# Fitting a minibinder to a MaoC-like domain

How does a small helical protein hold on to a surface where carboxylates, exposed backbone and hydrophobic side chains lie side by side? Every polar group it covers gives up water and needs something in return. That is the problem posed by this site on a bacterial MaoC-like domain-containing protein.

The target's sequence: MSAPEADNAVYLEDLSVGQVFETGDIELTAESIIDFARQFDPQPMHLSDAGAAHTIFGSLAASGWHMTALTMRLMVDATPFGTTPLIGAEISNIRFSQPARPGMMLTVRAEVMEILPGSNPERGFVIMNGSTLDRNTDQAVVTQTWRMLLPKKQA

The starting binder, 92 residues long: SKKQLSPAGRAAVAEALQLLNQIQVQAQKKVNKYGVDPAEQKRIIARDLELIKQVRAVARDGEMSEEAVQARLREIYEAATALFEEVQRLGQ

Predicted starting complex, target first:
């Protein structure tokens, strides 16, 4: 038993610019790196240390696309919008800023940058910046901008 | 190089962060419903962010025993719960 009872749906009106959401962490394992790469990005540097040895990476590194997917997993687990689903309408400005290696502990910090109510009475958007960080150094591995759909509270 | 949290430690961190993330949202809900003093909301958010920092410090430490991790996270979770209860009383 953990969280106290509360109204768990998050509406657009419940967010404010500057609000920060933080996630737990996840260990990036060599097995997970290879499993993802085998399916979606089977380049040598993502499949083995030997395959990476003569690349700019030098040793096994995760696909950047793996890092974006893992970011979403951490966000889902953190339930920042409570029972309201995380629905992205646009992802932009994806930047991969350093290799992600086996053993790295990853966490996400997301910040509300802008609230866009628009004219639709039932829904609008929030603009969020997401940073996926090496927990031990607080340095970014990938950063993204999200345009996310949220319901408005109905009268 | 650094000692990683156990699965139980990671779960406890995640649970604390879920509660702390919701405190900001719940405070905004109270402002919207009751017109709570902005200074009260600001104070609550500052305390919430301080507790988040404390959770992250435990997760990053690397030198704590599993017992110390669990004890510290329990203390932080209790403080977060008290803050959440304070938020629920806003306006009433």

All structures here are computed, and every change in binding reflects how a model rates the predicted interface, not a measurement. Each round makes replacements in the baseline, the best binder so far.

## 1. Positions 5 and 28

How does Leu5→Glu + Gln28→Leu affect the favourability of binding? It is predicted to fall sharply, and the baseline stays. The binder's Leu5 has no lasting contact, while its Gln28 rests against the target's Asp14. The variant cannot be placed reliably, so its contacts offer no explanation.

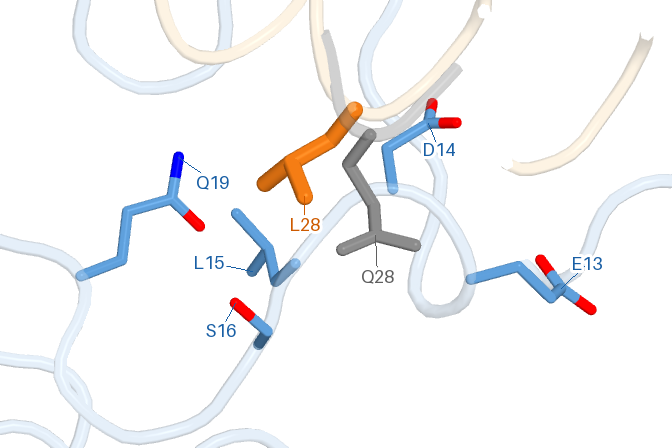
Gln28→Leu near the target's Asp14 and Ser16, with the old side chain gray, the new one orange and target residues blue. Throughout, dashed lines are the polar contacts of just the one model drawn; the discussion ignores those that don't recur across predictions.

## 2. Positions 19 and 22

What does Leu19→Phe + Gln22→Arg do to the bound state? The model stabilises it, and this becomes the baseline. Leu19 grazes the target's Pro4, whereas Phe19 finds no regular partner. Gln22 hydrogen-bonds to the target backbone at Thr79 and Pro80, while the longer Arg22 bonds to the target's Asn8 instead. Elsewhere, the binder's Arg10 gains a salt bridge to the target's Asp25. Neither replacement can be credited alone.

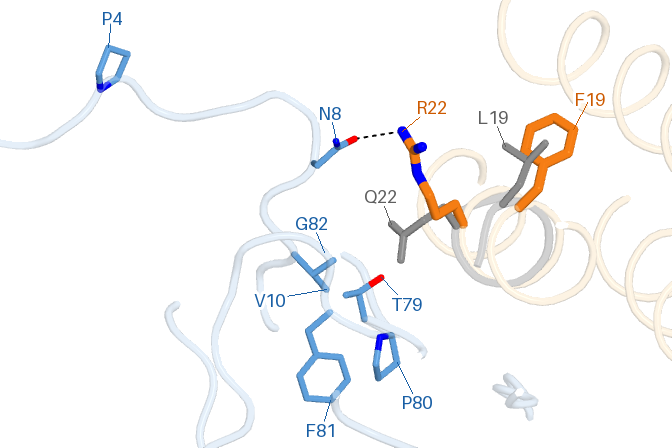
Leu19→Phe + Gln22→Arg with the target's Pro4, Asn8, Thr79 and Pro80.

## 3. Positions 9 and 18

Might Gly9→Ala + Gln18→Lys make a weaker binder? It is predicted to be stronger, in fact, and both replacements carry forward. Gln18's hydrogen bond to the target's Thr79 gives way to Lys18 lying against the target's Ala78 and Thr79. Position 9 stays out of contact, though alanine generally steadies a helix better than glycine. Either effect could contribute.

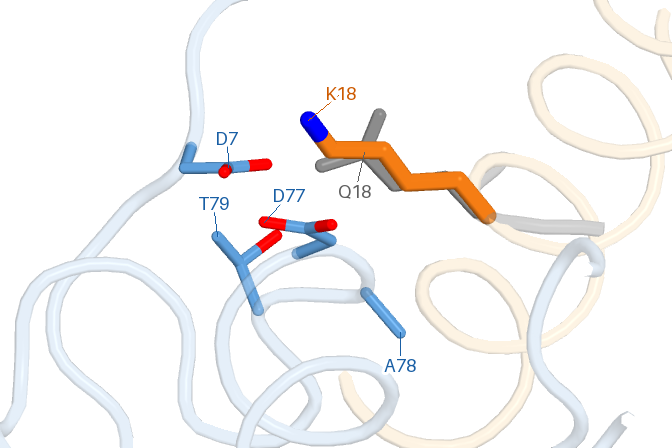
Gln18→Lys beside the target's Asp77, Ala78 and Thr79.

## 4. Positions 14 and 25

Is Ala14→Gln + Val25→His a good idea for binding? Predicted binding drops steeply, so the pair is set aside. Ala14 only brushes the target's Gly24, but Val25 sits on the target's hydrophobic Val10 and Phe21. No dependable complex emerges for the variant. A larger, polar histidine may fit that patch poorly, though Gln14 could also interfere.

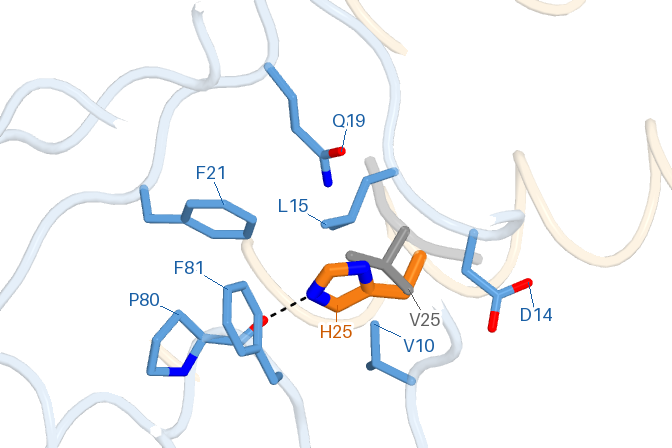
Val25→His near the target's Val10 and Phe21.

## 5. Positions 12 and 56

Would Ala12→Leu + Arg56→Tyr be a gain or a loss? A large predicted loss, leaving the baseline in place. Position 12 has no stable target contact either way. Arg56 forms salt bridges with the target's Glu22 and Asp138, whereas neutral Tyr56 leans on the target's Thr107. Lost charge pairing is a likely cause, but Leu12 may share responsibility.

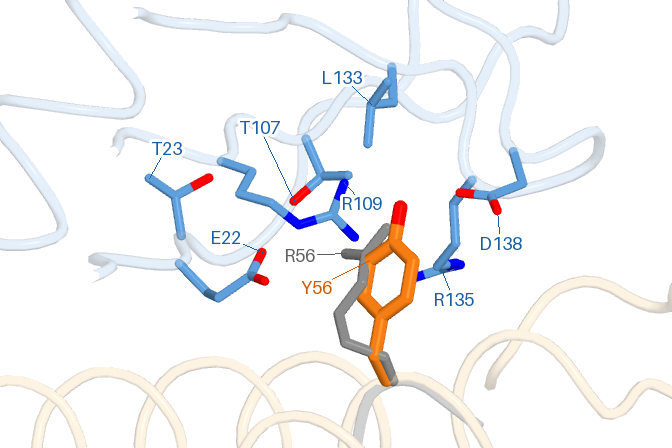
Arg56→Tyr among the target's Glu22, Thr107 and Asp138.

## 6. Position 17

Which way does Leu17→Phe move the favourability of binding? The prediction goes up, giving a new baseline. Leu17 touches the target's Glu22, and Phe17 extends that contact to the target's Thr23. The broad ring probably covers this stretch more fully: even polar residues offer carbon surfaces to pack against.

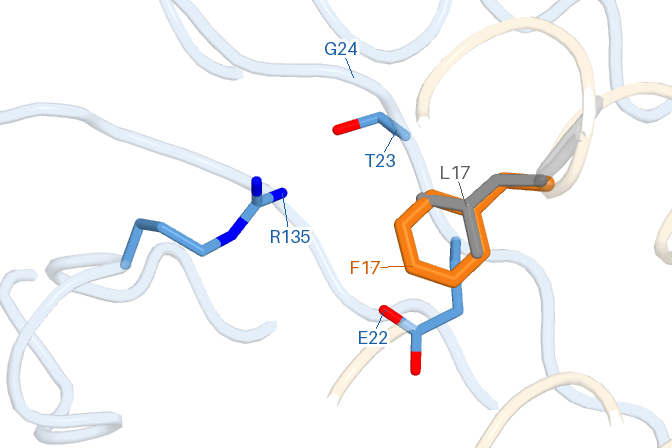
Leu17→Phe beside the target's Glu22 and Thr23.

## 7. Position 13

How would you describe the bound state after Val13→Ile? It is essentially unaltered in the model, and valine stays. Val13 skims the target's Arg135, and Ile13 makes no persistent contact, suggesting that the extra carbon has little to grip.

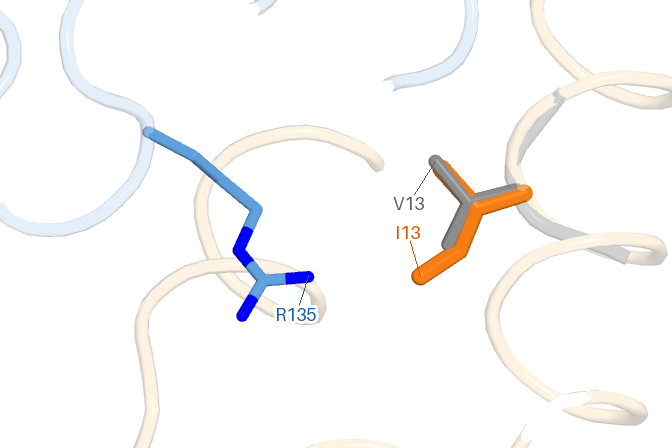
Val13→Ile near the target's Arg135.

## 8. Position 60

Does Arg60→Gln weaken the binder? Predicted binding is about equivalent, so arginine remains. Arg60 lies against the target's Thr137 and Asp138; Gln60 meets the target's Arg135 and hydrogen-bonds to Asp138. The binder's Arg56 loses its salt bridge to that aspartate, for which the new bond may compensate.

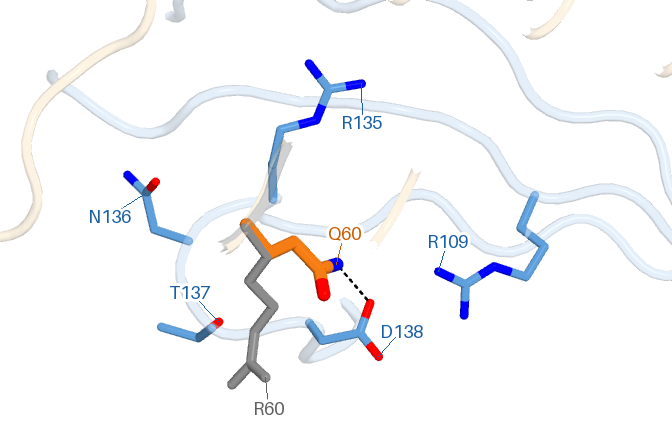
Arg60→Gln with the target's Arg135, Thr137 and Asp138.

## 9. Positions 10 and 56

Good idea or bad for binding: Arg10→Gln + Arg56→Tyr? Bad by prediction, and the baseline holds. Arg10 forms a salt bridge with the target's Asp25 and rests on its Met105; Gln10 offers just a hydrogen bond to Asp25. Tyr56 trades arginine's salt bridges for packing on the target's Arg135 and Asp138, with a hydrogen bond to the latter. Neutral donors seem poor substitutes at one or both positions.

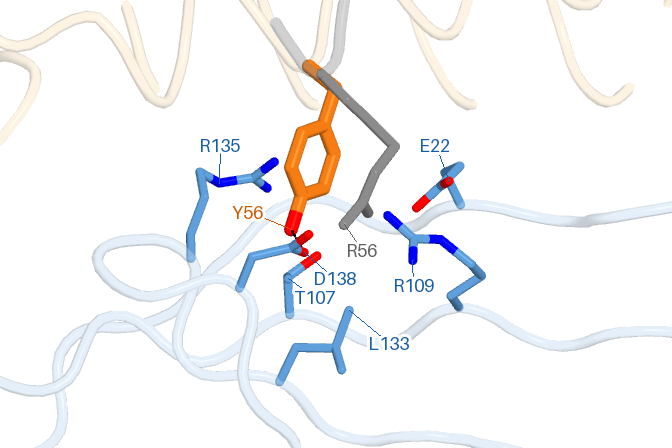
Arg56→Tyr near the target's Glu22, Arg135 and Asp138.

## 10. Positions 18 and 24

Does binding gain or lose from Lys18→Phe + Gln24→Lys? It loses heavily in the model, and neither is kept. Lys18 rests on the target's Ala78, and Gln24 hydrogen-bonds to the target backbone at Val20. With no trustworthy placement for the variant, the cause is uncertain. Lysine lacks glutamine's ability to both donate and accept hydrogen bonds, and a rigid ring may be awkward at 18.

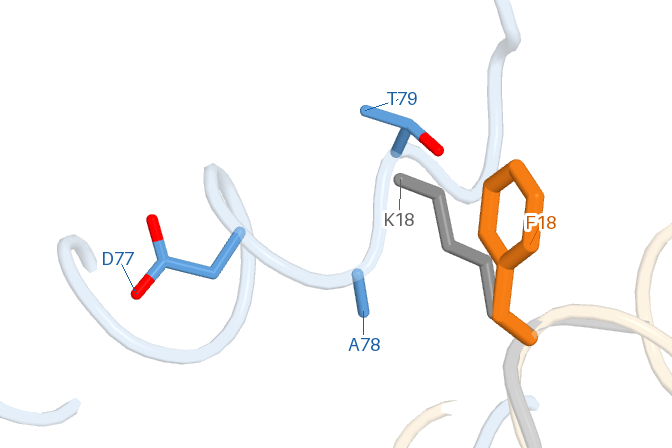
Lys18→Phe overlaid on the baseline's pose, beside the target's Asp77, Ala78 and Thr79.

## 11. Positions 18 and 59

What happens to the favourability of binding with Lys18→Ser + Ala59→Glu? It is predicted to go down, so the baseline stands. Lys18 reaches the target's Ala78, but short Ser18 hardly does. Glu59 keeps alanine's contact with the target's Arg135 yet brings negative charge near the target's Asp25. Lost packing and repulsion are both plausible causes.

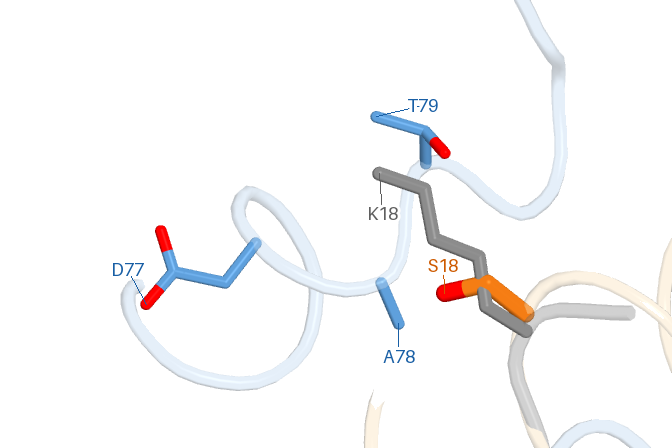
Lys18→Ser beside the target's Asp77 and Ala78.

## 12. Position 10

What is the impact of Arg10→Val on the bound state? The modelled complex is destabilised, and arginine is retained. Valine scarcely reaches the target's Asp25, giving up the salt bridge and the packing on the target's Met105. This lone replacement suggests that length, positive charge or both matter here, consistent with round 9.

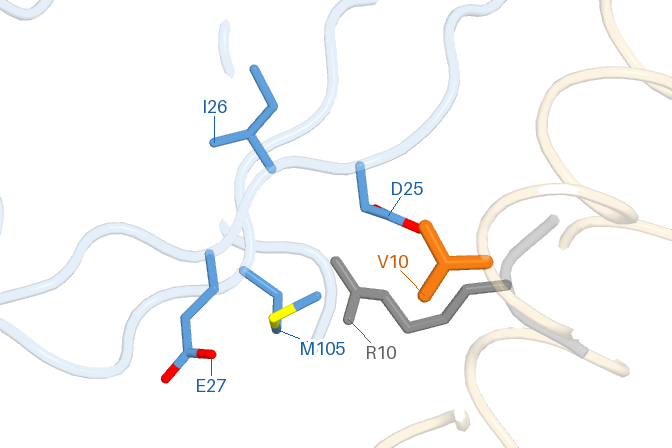
Arg10→Val with the target's Asp25 and Met105.

## 13. Positions 60 and 88

Is the binder any weaker with Arg60→Lys + Gln88→Glu? It is predicted to be much the same, and the baseline continues. Where Arg60 packs against the target's Thr137 and Asp138, Lys60 meets its Asn136 and forms a salt bridge with Asp138. Position 88 stays clear of the target. A new salt bridge need not bring a net benefit, perhaps because both charges must shed water.

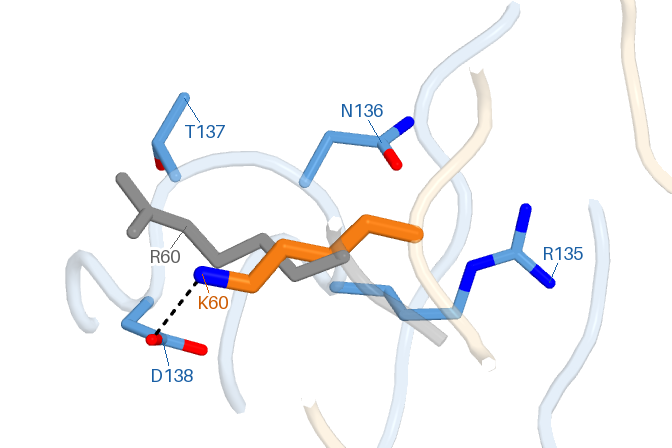
Arg60→Lys beside the target's Asn136, Thr137 and Asp138.

## 14. Positions 28 and 72

Is Gln28→Leu + Arg72→Gln a sound idea? Predicted binding drops, and the pair is discarded. Gln28 now touches the target's Asp14 and hydrogen-bonds to its Ser16. Leu28 packs along the target's Asp14, Leu15 and Ser16 but cannot make that bond. Position 72 has no steady partner before or after, pointing tentatively to leucine as the cause.

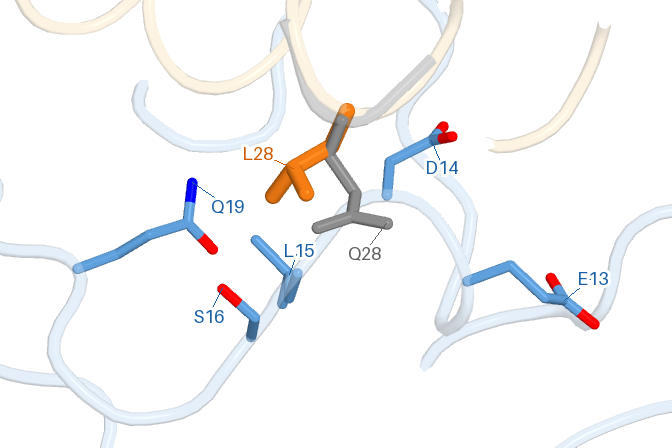
Gln28→Leu beside the target's Asp14, Leu15 and Ser16.

## 15. Position 28

Would Gln28→Leu alone be a gain or a loss? A predicted loss, so glutamine stays. Leucine again swaps the hydrogen bond to the target's Ser16 for wider packing, and in both rounds the binder's Gln24 loses a backbone hydrogen bond with the target's Gln19. Added hydrophobic contact apparently does not repay those losses.

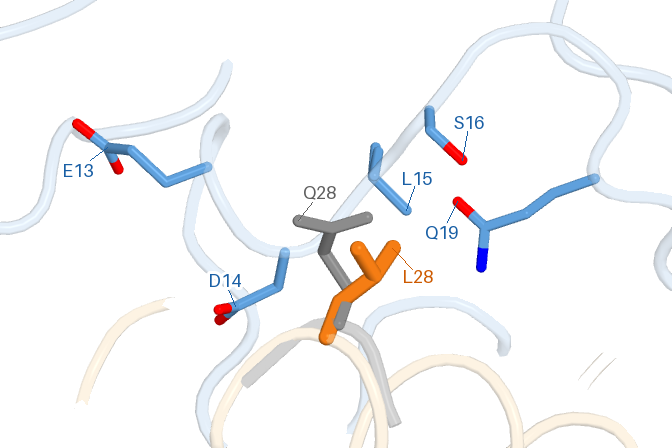
Gln28→Leu with the target's Asp14, Ser16 and Gln19.

## What the target asks of a binder

The best design comes from round 6 and carries Gly9→Ala + Leu17→Phe + Gln18→Lys + Leu19→Phe + Gln22→Arg. Its interface is confidently modelled, and its predicted binding far exceeds that of the start.

Its sequence: SKKQLSPAARAAVAEAFKFLNRIQVQAQKKVNKYGVDPAEQKRIIARDLELIKQVRAVARDGEMSEEAVQARLREIYEAATALFEEVQRLGQ

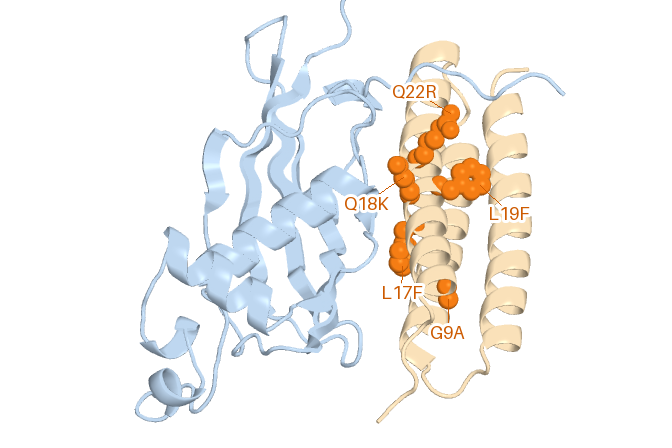
The final complex, with the target pale blue, the binder pale orange and side chains that differ from the start as orange spheres.

The binder's first two helices carry the interface. Single replacements give the clearest guidance: the predictions favor arginine at 10 for the target's Asp25, an aromatic ring at 17 over its Glu22 and Thr23, and hydrogen-bonding glutamine at 28 for its Ser16.

Paired replacements suggest, less firmly, lysine at 18, glutamine at 24 facing the target backbone, a compact hydrophobic residue at 25 and arginine at 56 for the target's Glu22 and Asp138. The binder's Asn21, Lys29, Asn32, Leu49 and Ile52 also make contact but are untested, while position 60 tolerates arginine, glutamine or lysine.

The predictions argue against removing the charged partners of the target's carboxylates at binder positions 10 and 56, trading the hydrogen bond at 28 for hydrophobic bulk and, more tentatively, placing an acid at 59.